Antibody Recognition of a Flavodoxin-like Domain: A Case Study

The target is the flavodoxin-like domain-containing protein from Candidatus Methanofastidiosa.

Target sequence: MKVCILYDSKFGTGKTCMEYLGSIIQDKGNDVDIYSVKEIKPDSVPDADLYIFSAPTHLANVSGKMKGFLKKIENKEGKRYSVITTCMAPDKSSATETMEKILNEKGMKRAVQSIKIRVKELKGPAEEYSKEQLKDLAKELMEELGD

Starting antibody Fv, heavy chain (H:) and light chain (L:), each numbered sequentially: VH: QVQLPESGPRLVKPSETLSLTCSVSGEPISRGMNRWTWIRQHPGKGLEWIGNISQTEFARYSPSLKTRLTISIDTSKNQFYLRLNSATAADTAVYYCARRGALIGHINRALMPISVWGQGTTVTVSS VL: DIVMTQSPLSLPVTPGEPASISCRSSQSVVDRDGRNLLDWYLQKPGQSPQLLIYLASNRASGVPDRFSGSGSGTYFTLKISRVEAEDVGVYYCMQYLQYPYTFGQGTKVEIK

The two are predicted to dock like this:
């Protein structure tokens, strides 16, 4: 299966989470591309079997860069997606629902329930994040999309 | 920038375990989607890929060695390791650690050349 | 296992002249996106290997323009347009489409 991870990250912790998720998915025998939405244009996103979108939440809202990116996605009707949000505090926002709404309007189909990951620090080489949540997500994605 | 010095005993007795450490400097091994790789070169011969590991601790091994080979990783020490049990004279080689890293430029893909190599360490298996 | 076969195994060269090394795989090394998962490495005397070419045709950072890679599928070529004395060493192709990753036998380039 080919998986494309598209992330927005301000301080690097979201990037680190997605790199770990990408490593898990790659270990399971899949091809994984990973891009920052700051470095790829929506019309340059490669074809994939699954798209994973990850963004931080900010004051109960999804990052503006990710939101703008999603609104510009084209030619992905019928493609499968998964949404991950990251937050330093327990995330009670509707940010995942906002991202899902935009993706559904583009004709994409949610693969699994969206998840919210707590990240503990903004600074330093590594922030503790739940590697178990990422392992569980990868397992659900492989079961849903199979090979 | 990134350096991969290999360390461990240079002489190993037959039937004993060959153990090597690769110490990674210049970047955390918990970052990226790298495959931390062991490659060896027998005297006067070519290169042989023997295995790799990711930050998730999932290792892959050459079929010819997999019954004797263990590769492990310790992200807190920024190191990964080679253990080859039941060493024989046929295991005498220069051992390289290497990073199979992300492509450089505007493409952030999981396709990764081996762009960084250690200096290599010679291990002799002899009584 | 995918077997990689290089030719020639020994290549004496005169400085200033071109050189060409071929690499053949026992099966296609093309992934689902049409990329050729083949690299070229140079091991200079007494040194570790270094990356020259990745994805069959892309020069690694710092590799001079005189090196070029081409080919697709099962047959690949590394060319040196004008050999220099510093180009001596053993050249290896490697496939990474599937495990185990495999190298060619090496081509020793030396000044004649």
């Amino acid at each position: 299966m080919k998986v494309c991870i598209l992330y927005d990250s301000k301080f690097g912790t979201g990037k680190t989470c997605m790199e770990y998720l990408g490593s898990i998915i790659q270990d399971k025998g899949n091809d994984v591309d990973i891009y920052s939405v700051k470095e790829i244009k929506p019309d340059s996103v490669p074809d994939a079997d699954l798209y994973i979108f990850s963004a931080p939440t900010h004051l109960a809202n999804v990052s503006g860069k990710m939101k703008g990116f999603l609104k510009k996605i084209e030619n992905k009707e019928g493609k499968r997606y998964s949404v991950i949000t990251t937050c330093m505090a327990p995330d009670k926002s509707s940010a995942t629902e906002t991202m899902e709404k935009i993706l559904n309007e583009k004709g994409m189909k949610r693969a699994v329930q969206s998840i919210k990951i707590r990240v503990k620090e903004l600074k330093g080489p590594a922030e503790e994040y739940s590697k178990e949540q990422l392992k569980d997500l990868a397992k659900e994605l492989m079961e849903e999309l199979g090979d | 920038q990134v350096q991969l010095p290999e360390s461990g005993p240079r002489l190993v007795k037959p039937s004993e375990t060959l153990s090597l450490t690769c110490s990674v400097s210049g970047e955390p091994i918990s970052r990226g989607m790298n495959r931390w790789t062991w490659i060896r070169q027998h005297p006067g011969k070519g290169l042989e890929w023997i295995g790799n590991i990711s930050q998730t601790e999932f290792a892959r091994y050459s079929p010819s060695l997999k019954t004797r080979l263990t590769i492990s990783i310790d992200t807190s020490k920024n190191q990964f390791y080679l253990r080859l049990n039941s060493a024989t004279a046929a295991d005498t080689a220069v051992y390289y650690c290497a990073r199979r890293g992300a492509l450089i430029g505007h493409i952030n893909r999981a396709l990764m050349p081996i762009s960084v190599w250690g200096q290599g360490t010679t291990v002799t298996v002899s009584s | 296992d995918i077997v990689m076969t290089q030719s020639p195994l020994s290549l004496p060269v005169t400085p200033g002249e071109p050189a060409s090394i071929s690499c053949r795989s026992s099966q296609s090394v093309v992934d689902r996106d049409g990329r050729n998962l083949l690299d070229w490495y140079l091991q200079k005397p007494g040194q570790s290997p270094q990356l020259l070419i990745y994805l069959a045709s892309n020069r690694a950072s710092g590799v001079p323009d005189r090196f070029s890679g081409s080919g697709s599928g099962t047959y690949f070529t590394l060319k040196i347009s004008r050999v220099e004395a510093e180009d001596v060493g053993v050249y290896y192709c490697m496939q990474y489409l599937q495990y185990p990753y495999t190298f060619g036998q090496g081509t020793k380039v030396e000044i004649k």

Every structure and every outcome described here is a model's view of the interface, not a laboratory result.

1. The first variant carries H:arginine 31 to histidine (CDR1), H:isoleucine 107 to tyrosine (CDR3) and L:arginine 32 to isoleucine (CDR1). Its predicted grip on the target neither tightens nor loosens appreciably, so the reference stays. H:Arg31 hydrogen-bonds to Thr16 and packs on Thr16 and Pro125; H:His31 keeps only the packing on Thr16. L:Ile32 loses a salt bridge with Asp49. H:Tyr107 gains a hydrogen bond to Glu19 and packing on Ile34, which may offset those losses in a shifted pose.

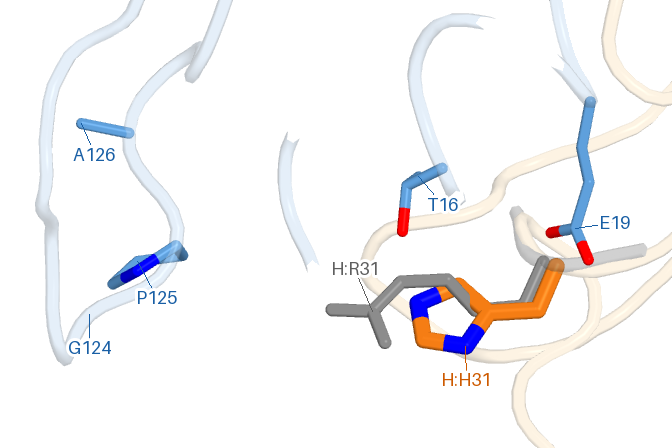
H:arginine 31 to histidine near target Thr16, Glu19 and Pro125; old side chain gray, new one orange, target residues blue. Throughout, dashed lines are the polar contacts of just the one model drawn; the discussion ignores those that don't recur across predictions.

2. Against the same reference come H:arginine 35 to leucine (CDR1), H:threonine 56 to isoleucine and H:arginine 60 to asparagine (both CDR2). Make these substitutions and predicted binding goes down sharply; none is kept. In the reference, all three side chains engage Asp27: H:Arg35 by a salt bridge, H:Thr56 by a hydrogen bond, and H:Arg60 by a hydrogen bond to its backbone. The model finds no trustworthy pose for the variant. Leucine and isoleucine cannot replace such polar contacts, a likely part of the loss.

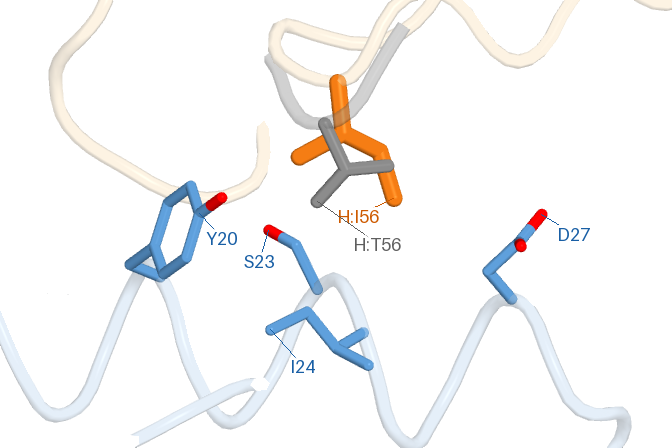
H:threonine 56 to isoleucine, with target Tyr20, Ser23, Ile24 and Asp27.

3. The next variant joins H:phenylalanine 58 to asparagine and H:arginine 60 to tyrosine in CDR2 with H:asparagine 108 to tyrosine in CDR3. Modelled in complex with the target, it is seemingly a much weaker binder, and the reference stands. H:Asn58 still packs on Asp27, and H:Tyr60 still hydrogen-bonds to that residue's backbone. But H:Asn108 had packed on Tyr35, whereas H:Tyr108 only grazes Val32, Asp33 and Ile34, and L:Arg32 loses its salt bridge with Asp49. The larger tyrosine 108 may fit poorly.

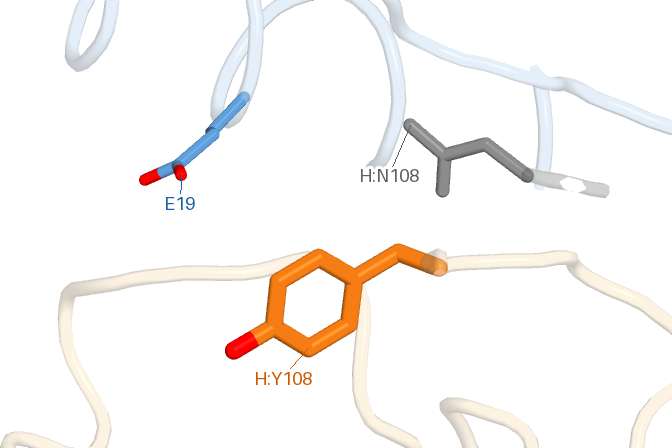
H:asparagine 108 to tyrosine near target Glu19, with the old binder laid onto the new pose.

4. Here H:glycine 32 to threonine (CDR1) and H:asparagine 108 to tyrosine (CDR3) accompany L:aspartate 33 to serine (CDR1). The variant's predicted grip on the target loosens greatly, and the reference is unchanged. H:Gly32 offers a backbone hydrogen bond to Glu19, and L:Asp33 forms a salt bridge with Lys2. No dependable pose emerges to show what replaces them. Serine has no charge to pair with the lysine, one plausible cost among three changes.

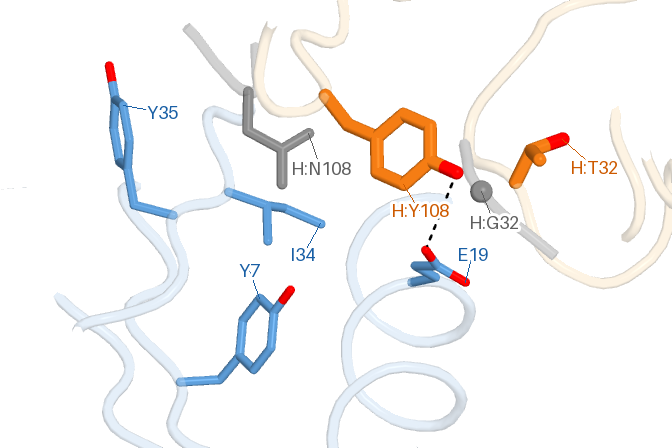
H:asparagine 108 to tyrosine and H:glycine 32 to threonine, with target Tyr7, Glu19, Ile34 and Tyr35.

5. This variant has H:arginine 31 to lysine (CDR1), H:arginine 60 to proline (CDR2) and L:arginine 32 to methionine (CDR1). With these substitutions, predicted binding goes down, and they are dropped. H:Lys31 leaves Thr16 and Pro125 and merely brushes Glu19. H:Pro60 and L:Met32 make no steady contact. The pose shifts, and H:Arg109 gains a salt bridge with Asp31, evidently without full compensation. Proline lacks the polar side chain that reached Asp27, which may contribute.

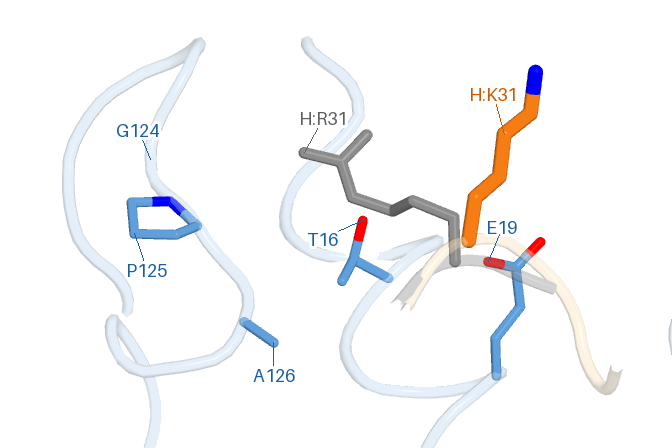
H:arginine 31 to lysine, with target Thr16, Glu19, Gly124, Pro125 and Ala126.

6. H:serine 30 to isoleucine and H:arginine 31 to lysine, both in CDR1, are tested with H:alanine 110 to isoleucine in CDR3. The variant, modelled with the target, is seemingly a far weaker binder; the reference remains. H:Ser30 had made only marginal contact with Thr16, while H:Ala110 packs on Val32 and shares a backbone-to-backbone hydrogen bond with it. The new placement is too uncertain to read. Isoleucine's added bulk at position 110 may be hard to accommodate, though the three effects cannot be separated.

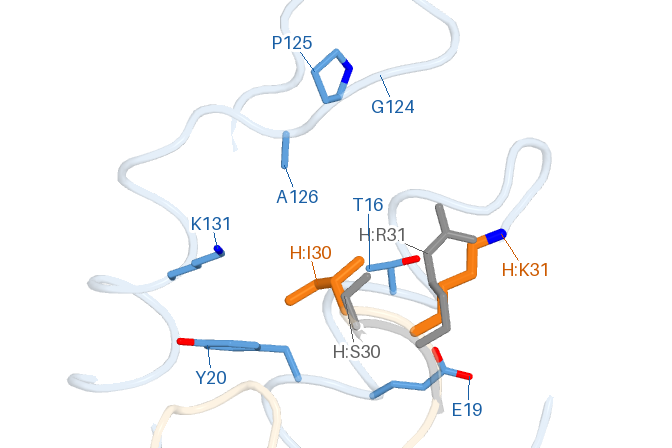
H:arginine 31 to lysine and H:serine 30 to isoleucine, with target Thr16, Glu19, Tyr20 and Pro125 among the residues shown.

7. Another variant combines H:serine 30 to leucine (CDR1), H:glutamine 55 to tyrosine (CDR2) and L:arginine 32 to leucine (CDR1). Its predicted grip on the target loosens severely, leaving the reference in place. H:Gln55 packs on Tyr20 and hydrogen-bonds to Ser23, while L:Arg32 packs on Lys2 and pairs with Asp49. The variant's own contacts cannot be judged because its pose is unreliable. Tyrosine may be too large for glutamine's place, but this remains untested alone.

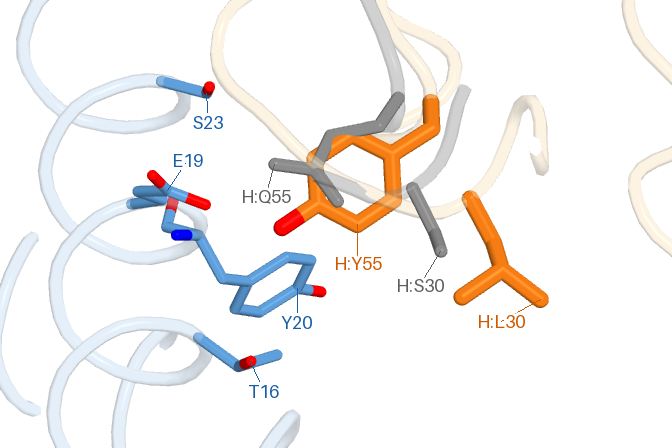
H:glutamine 55 to tyrosine and H:serine 30 to leucine, with target Thr16, Glu19, Tyr20 and Ser23.

8. Now H:phenylalanine 58 to tyrosine (CDR2) is paired with two CDR3 substitutions, H:isoleucine 104 to arginine and H:methionine 112 to glutamine. Make them, and predicted binding goes up; all three enter the new reference. H:Tyr58 packs on Asp27 just as H:Phe58 did. Positions 104 and 112 have no steady target contact before or after. The listed contacts therefore do not explain the gain.

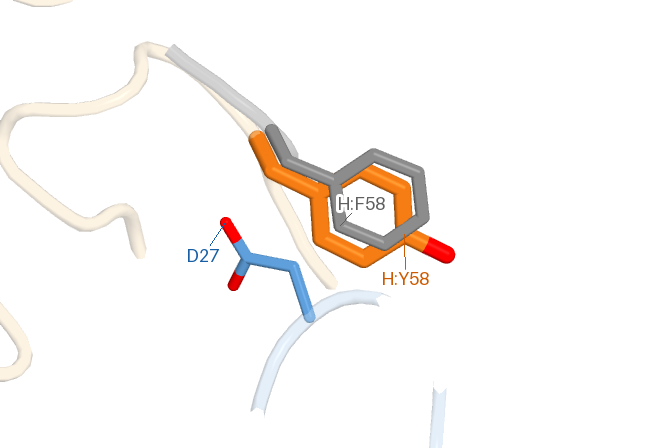
H:phenylalanine 58 to tyrosine beside target Asp27.

9. Two CDR3 substitutions follow: H:alanine 110 to serine and H:serine 115 to glycine. Modelled in complex with the target, the variant is seemingly a stronger binder, so both carry forward. H:Ser110 keeps its predecessor's packing on Asp33 and adds a side-chain hydrogen bond to the backbone of Val32. Position 115 touches nothing steadily in either model. Serine's small polar side chain plausibly helps, although H:Gly115 arrives with it.

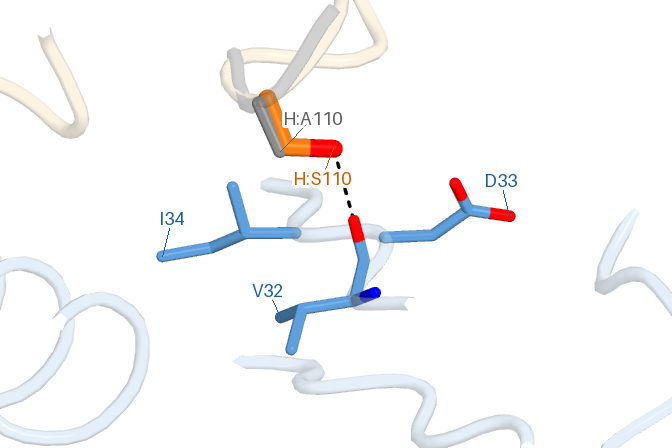
H:alanine 110 to serine, with target Val32, Asp33 and Ile34.

10. From this reference come H:methionine 33 to leucine and H:arginine 35 to tyrosine in CDR1, plus H:serine 54 to threonine in CDR2. The variant's predicted grip on the target loosens, and none is retained. H:Leu33 preserves the packing on Glu19, Gly22, Gln26, Val32 and Ile34, and H:Thr54 keeps the hydrogen bond to Asp27. H:Tyr35, however, loses the salt bridge with Asp27 and hardly meets Gln26. Losing that charge pairing is a likely cost; H:Ile107 also loses packing on Glu39 and Ile40.

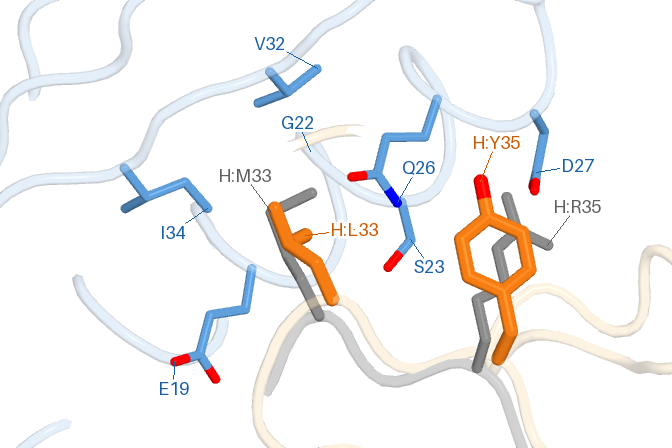
H:methionine 33 to leucine and H:arginine 35 to tyrosine, with target Glu19, Gln26, Asp27 and Ile34 among the residues shown.

11. H:isoleucine 107 to phenylalanine and H:arginine 109 to phenylalanine alter CDR3, while L:arginine 35 to serine alters light-chain CDR1. With all three, predicted binding goes down, and the reference stays. H:Phe107 gains a backbone-to-backbone hydrogen bond with Ile34. H:Arg109 had bridged to Glu39 and hydrogen-bonded to Tyr7; H:Phe109 only packs on Ile34. L:Ser35 loses a salt bridge with Asp33. Removing two positive charges that pair with target acids probably hurts.

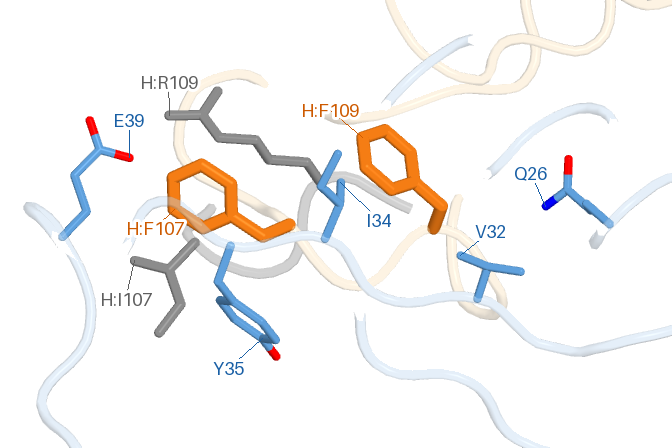
H:arginine 109 to phenylalanine and H:isoleucine 107 to phenylalanine, with target Gln26, Val32, Ile34, Tyr35 and Glu39; the old binder is laid onto the new pose.

12. H:methionine 33 to leucine (CDR1) returns, now with H:isoleucine 107 to proline and H:proline 113 to valine (both CDR3). This variant, modelled with the target, is seemingly a stronger binder, and all three substitutions join the reference. H:Leu33 retains most of methionine's packing, losing only Gln26. H:Pro107 trades packing on Tyr35, Glu39 and Ile40 for a backbone hydrogen bond to Tyr35. H:Gln55 gains hydrogen bonds to Ser23 and the backbone of Glu19, while H:Asn108 loses its bonds to Asp33 and Ile34. The gain may reflect this rearrangement, not one substitution.

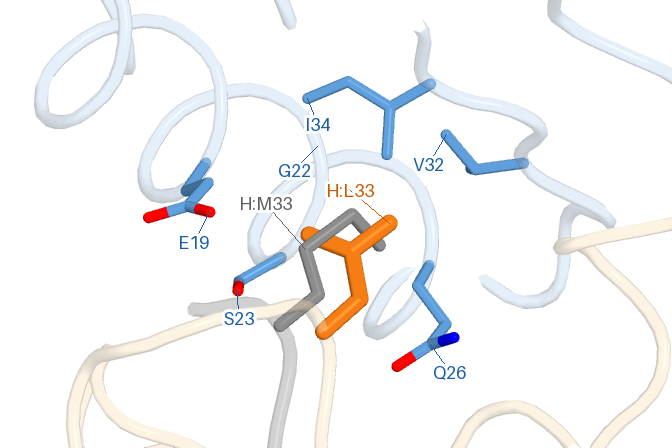
H:methionine 33 to leucine, with target Glu19, Gly22, Ser23, Gln26, Val32 and Ile34.

13. The next variant has H:arginine 35 to histidine (CDR1), H:arginine 60 to tyrosine (CDR2) and H:arginine 100 to tyrosine (CDR3). Its predicted grip on the target loosens, so the reference is kept. H:His35 packs on Gln26 but gives up the salt bridge with Asp27. H:Tyr60 maintains the hydrogen bond to Asp27's backbone, and position 100 has no steady contact either way. The lost salt bridge is the clearest candidate cause.

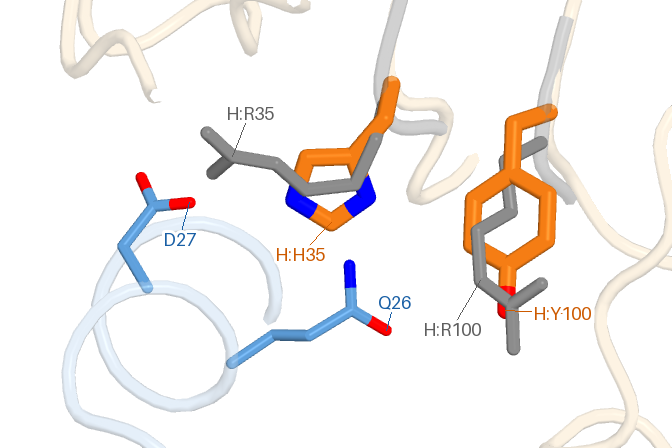
H:arginine 35 to histidine and H:arginine 100 to tyrosine, with target Gln26 and Asp27.

14. H:arginine 35 to asparagine (CDR1), H:tyrosine 58 to phenylalanine (CDR2) and L:arginine 32 to tyrosine (CDR1) come together here. Make these substitutions and predicted binding goes down steeply; the reference holds. H:Asn35 exchanges the Asp27 salt bridge for a hydrogen bond to Gln26. H:Phe58 still packs on Asp27, but L:Tyr32 loses a salt bridge with Asp147. H:Pro107 and H:Arg109 also lose hydrogen bonds to the Asp33–Tyr35 strand. Losing two charge pairs is a plausible contributor.

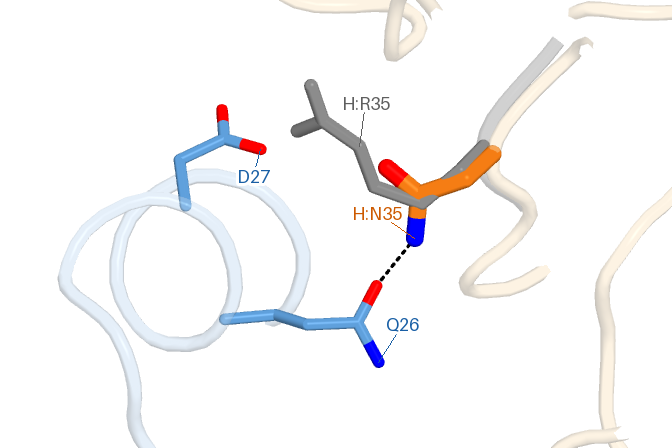
H:arginine 35 to asparagine, with target Gln26 and Asp27.

15. This variant unites H:glycine 32 to serine (CDR1), H:arginine 60 to tyrosine (CDR2) and H:proline 107 to serine (CDR3). Modelled in complex with the target, it is seemingly a much weaker binder, and its substitutions are set aside. H:Ser32 loses glycine's backbone hydrogen bond and only skims Glu19 and Ser23. H:Tyr60 and H:Ser107 preserve their predecessors' hydrogen bonds to Asp27 and Tyr35. H:Leu33 and H:Arg109 lose some packing. Glycine's lack of a side chain may matter at position 32.

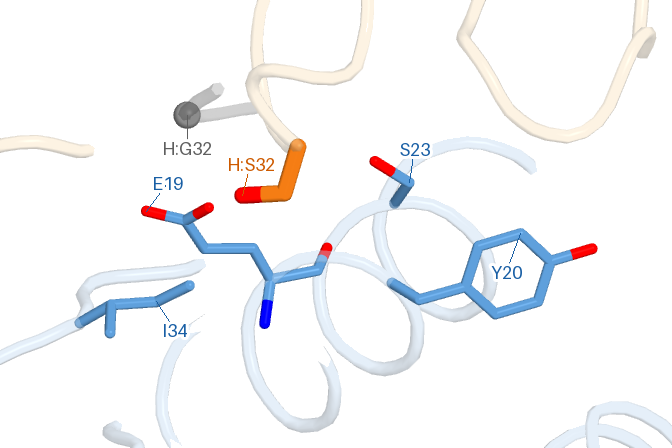
H:glycine 32 to serine, with target Glu19, Tyr20, Ser23 and Ile34.

The overall best design is the reference set by variant 12, predicted to bind far better than the start. It combines the substitutions of variants 8, 9 and 12.

Final design, heavy and light chains: VH: QVQLPESGPRLVKPSETLSLTCSVSGEPISRGLNRWTWIRQHPGKGLEWIGNISQTEYARYSPSLKTRLTISIDTSKNQFYLRLNSATAADTAVYYCARRGALRGHPNRSLQVIGVWGQGTTVTVSS VL: DIVMTQSPLSLPVTPGEPASISCRSSQSVVDRDGRNLLDWYLQKPGQSPQLLIYLASNRASGVPDRFSGSGSGTYFTLKISRVEAEDVGVYYCMQYLQYPYTFGQGTKVEIK

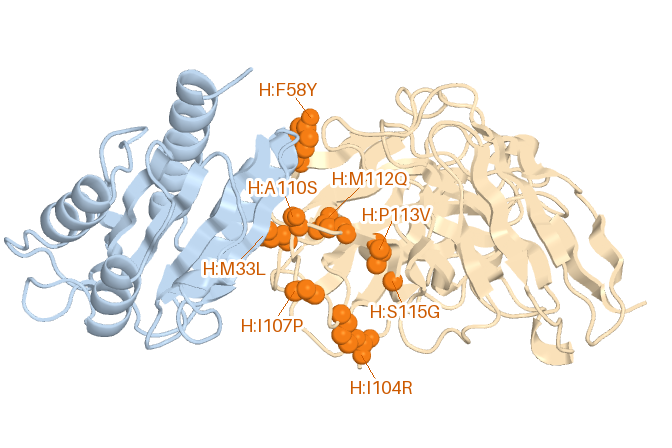
The whole final complex, target pale blue and binder pale orange, with side chains that differ from the start as orange spheres.

What this target wants from a binder

The predictions favor a heavy chain that holds the target's helix around Glu19 to Asp27 and the neighboring strand from Asp31 to Tyr35. Arginine at H:35 is the most consistent preference: leucine, tyrosine, histidine and asparagine all accompany losses, and each modelled replacement lacks the salt bridge with Asp27. Around it, small polar residues at H:54 and H:56 and glutamine at H:55 suit the helix. Glycine is favored at H:32, a compact hydrophobic residue at H:33, and an aromatic one at H:58, where tyrosine appears in the best design.

Along the strand, serine at H:110 looks better than bulky isoleucine, and arginine at H:109 can pair with Glu39. Proline at H:107 belongs to the best combination, but its separate value is unknown. Tyrosine at H:108 is best avoided, as both variants carrying it fare badly.

On the light chain, charges that complement the target seem useful at L:33 and L:35. The case for arginine at L:32 is weaker, since isoleucine there accompanied no clear change. H:60 is also unsettled: tyrosine keeps the contact with Asp27 yet appears only in losing combinations. Since the substitutions came in groups, these remain preferences to test singly, not rules.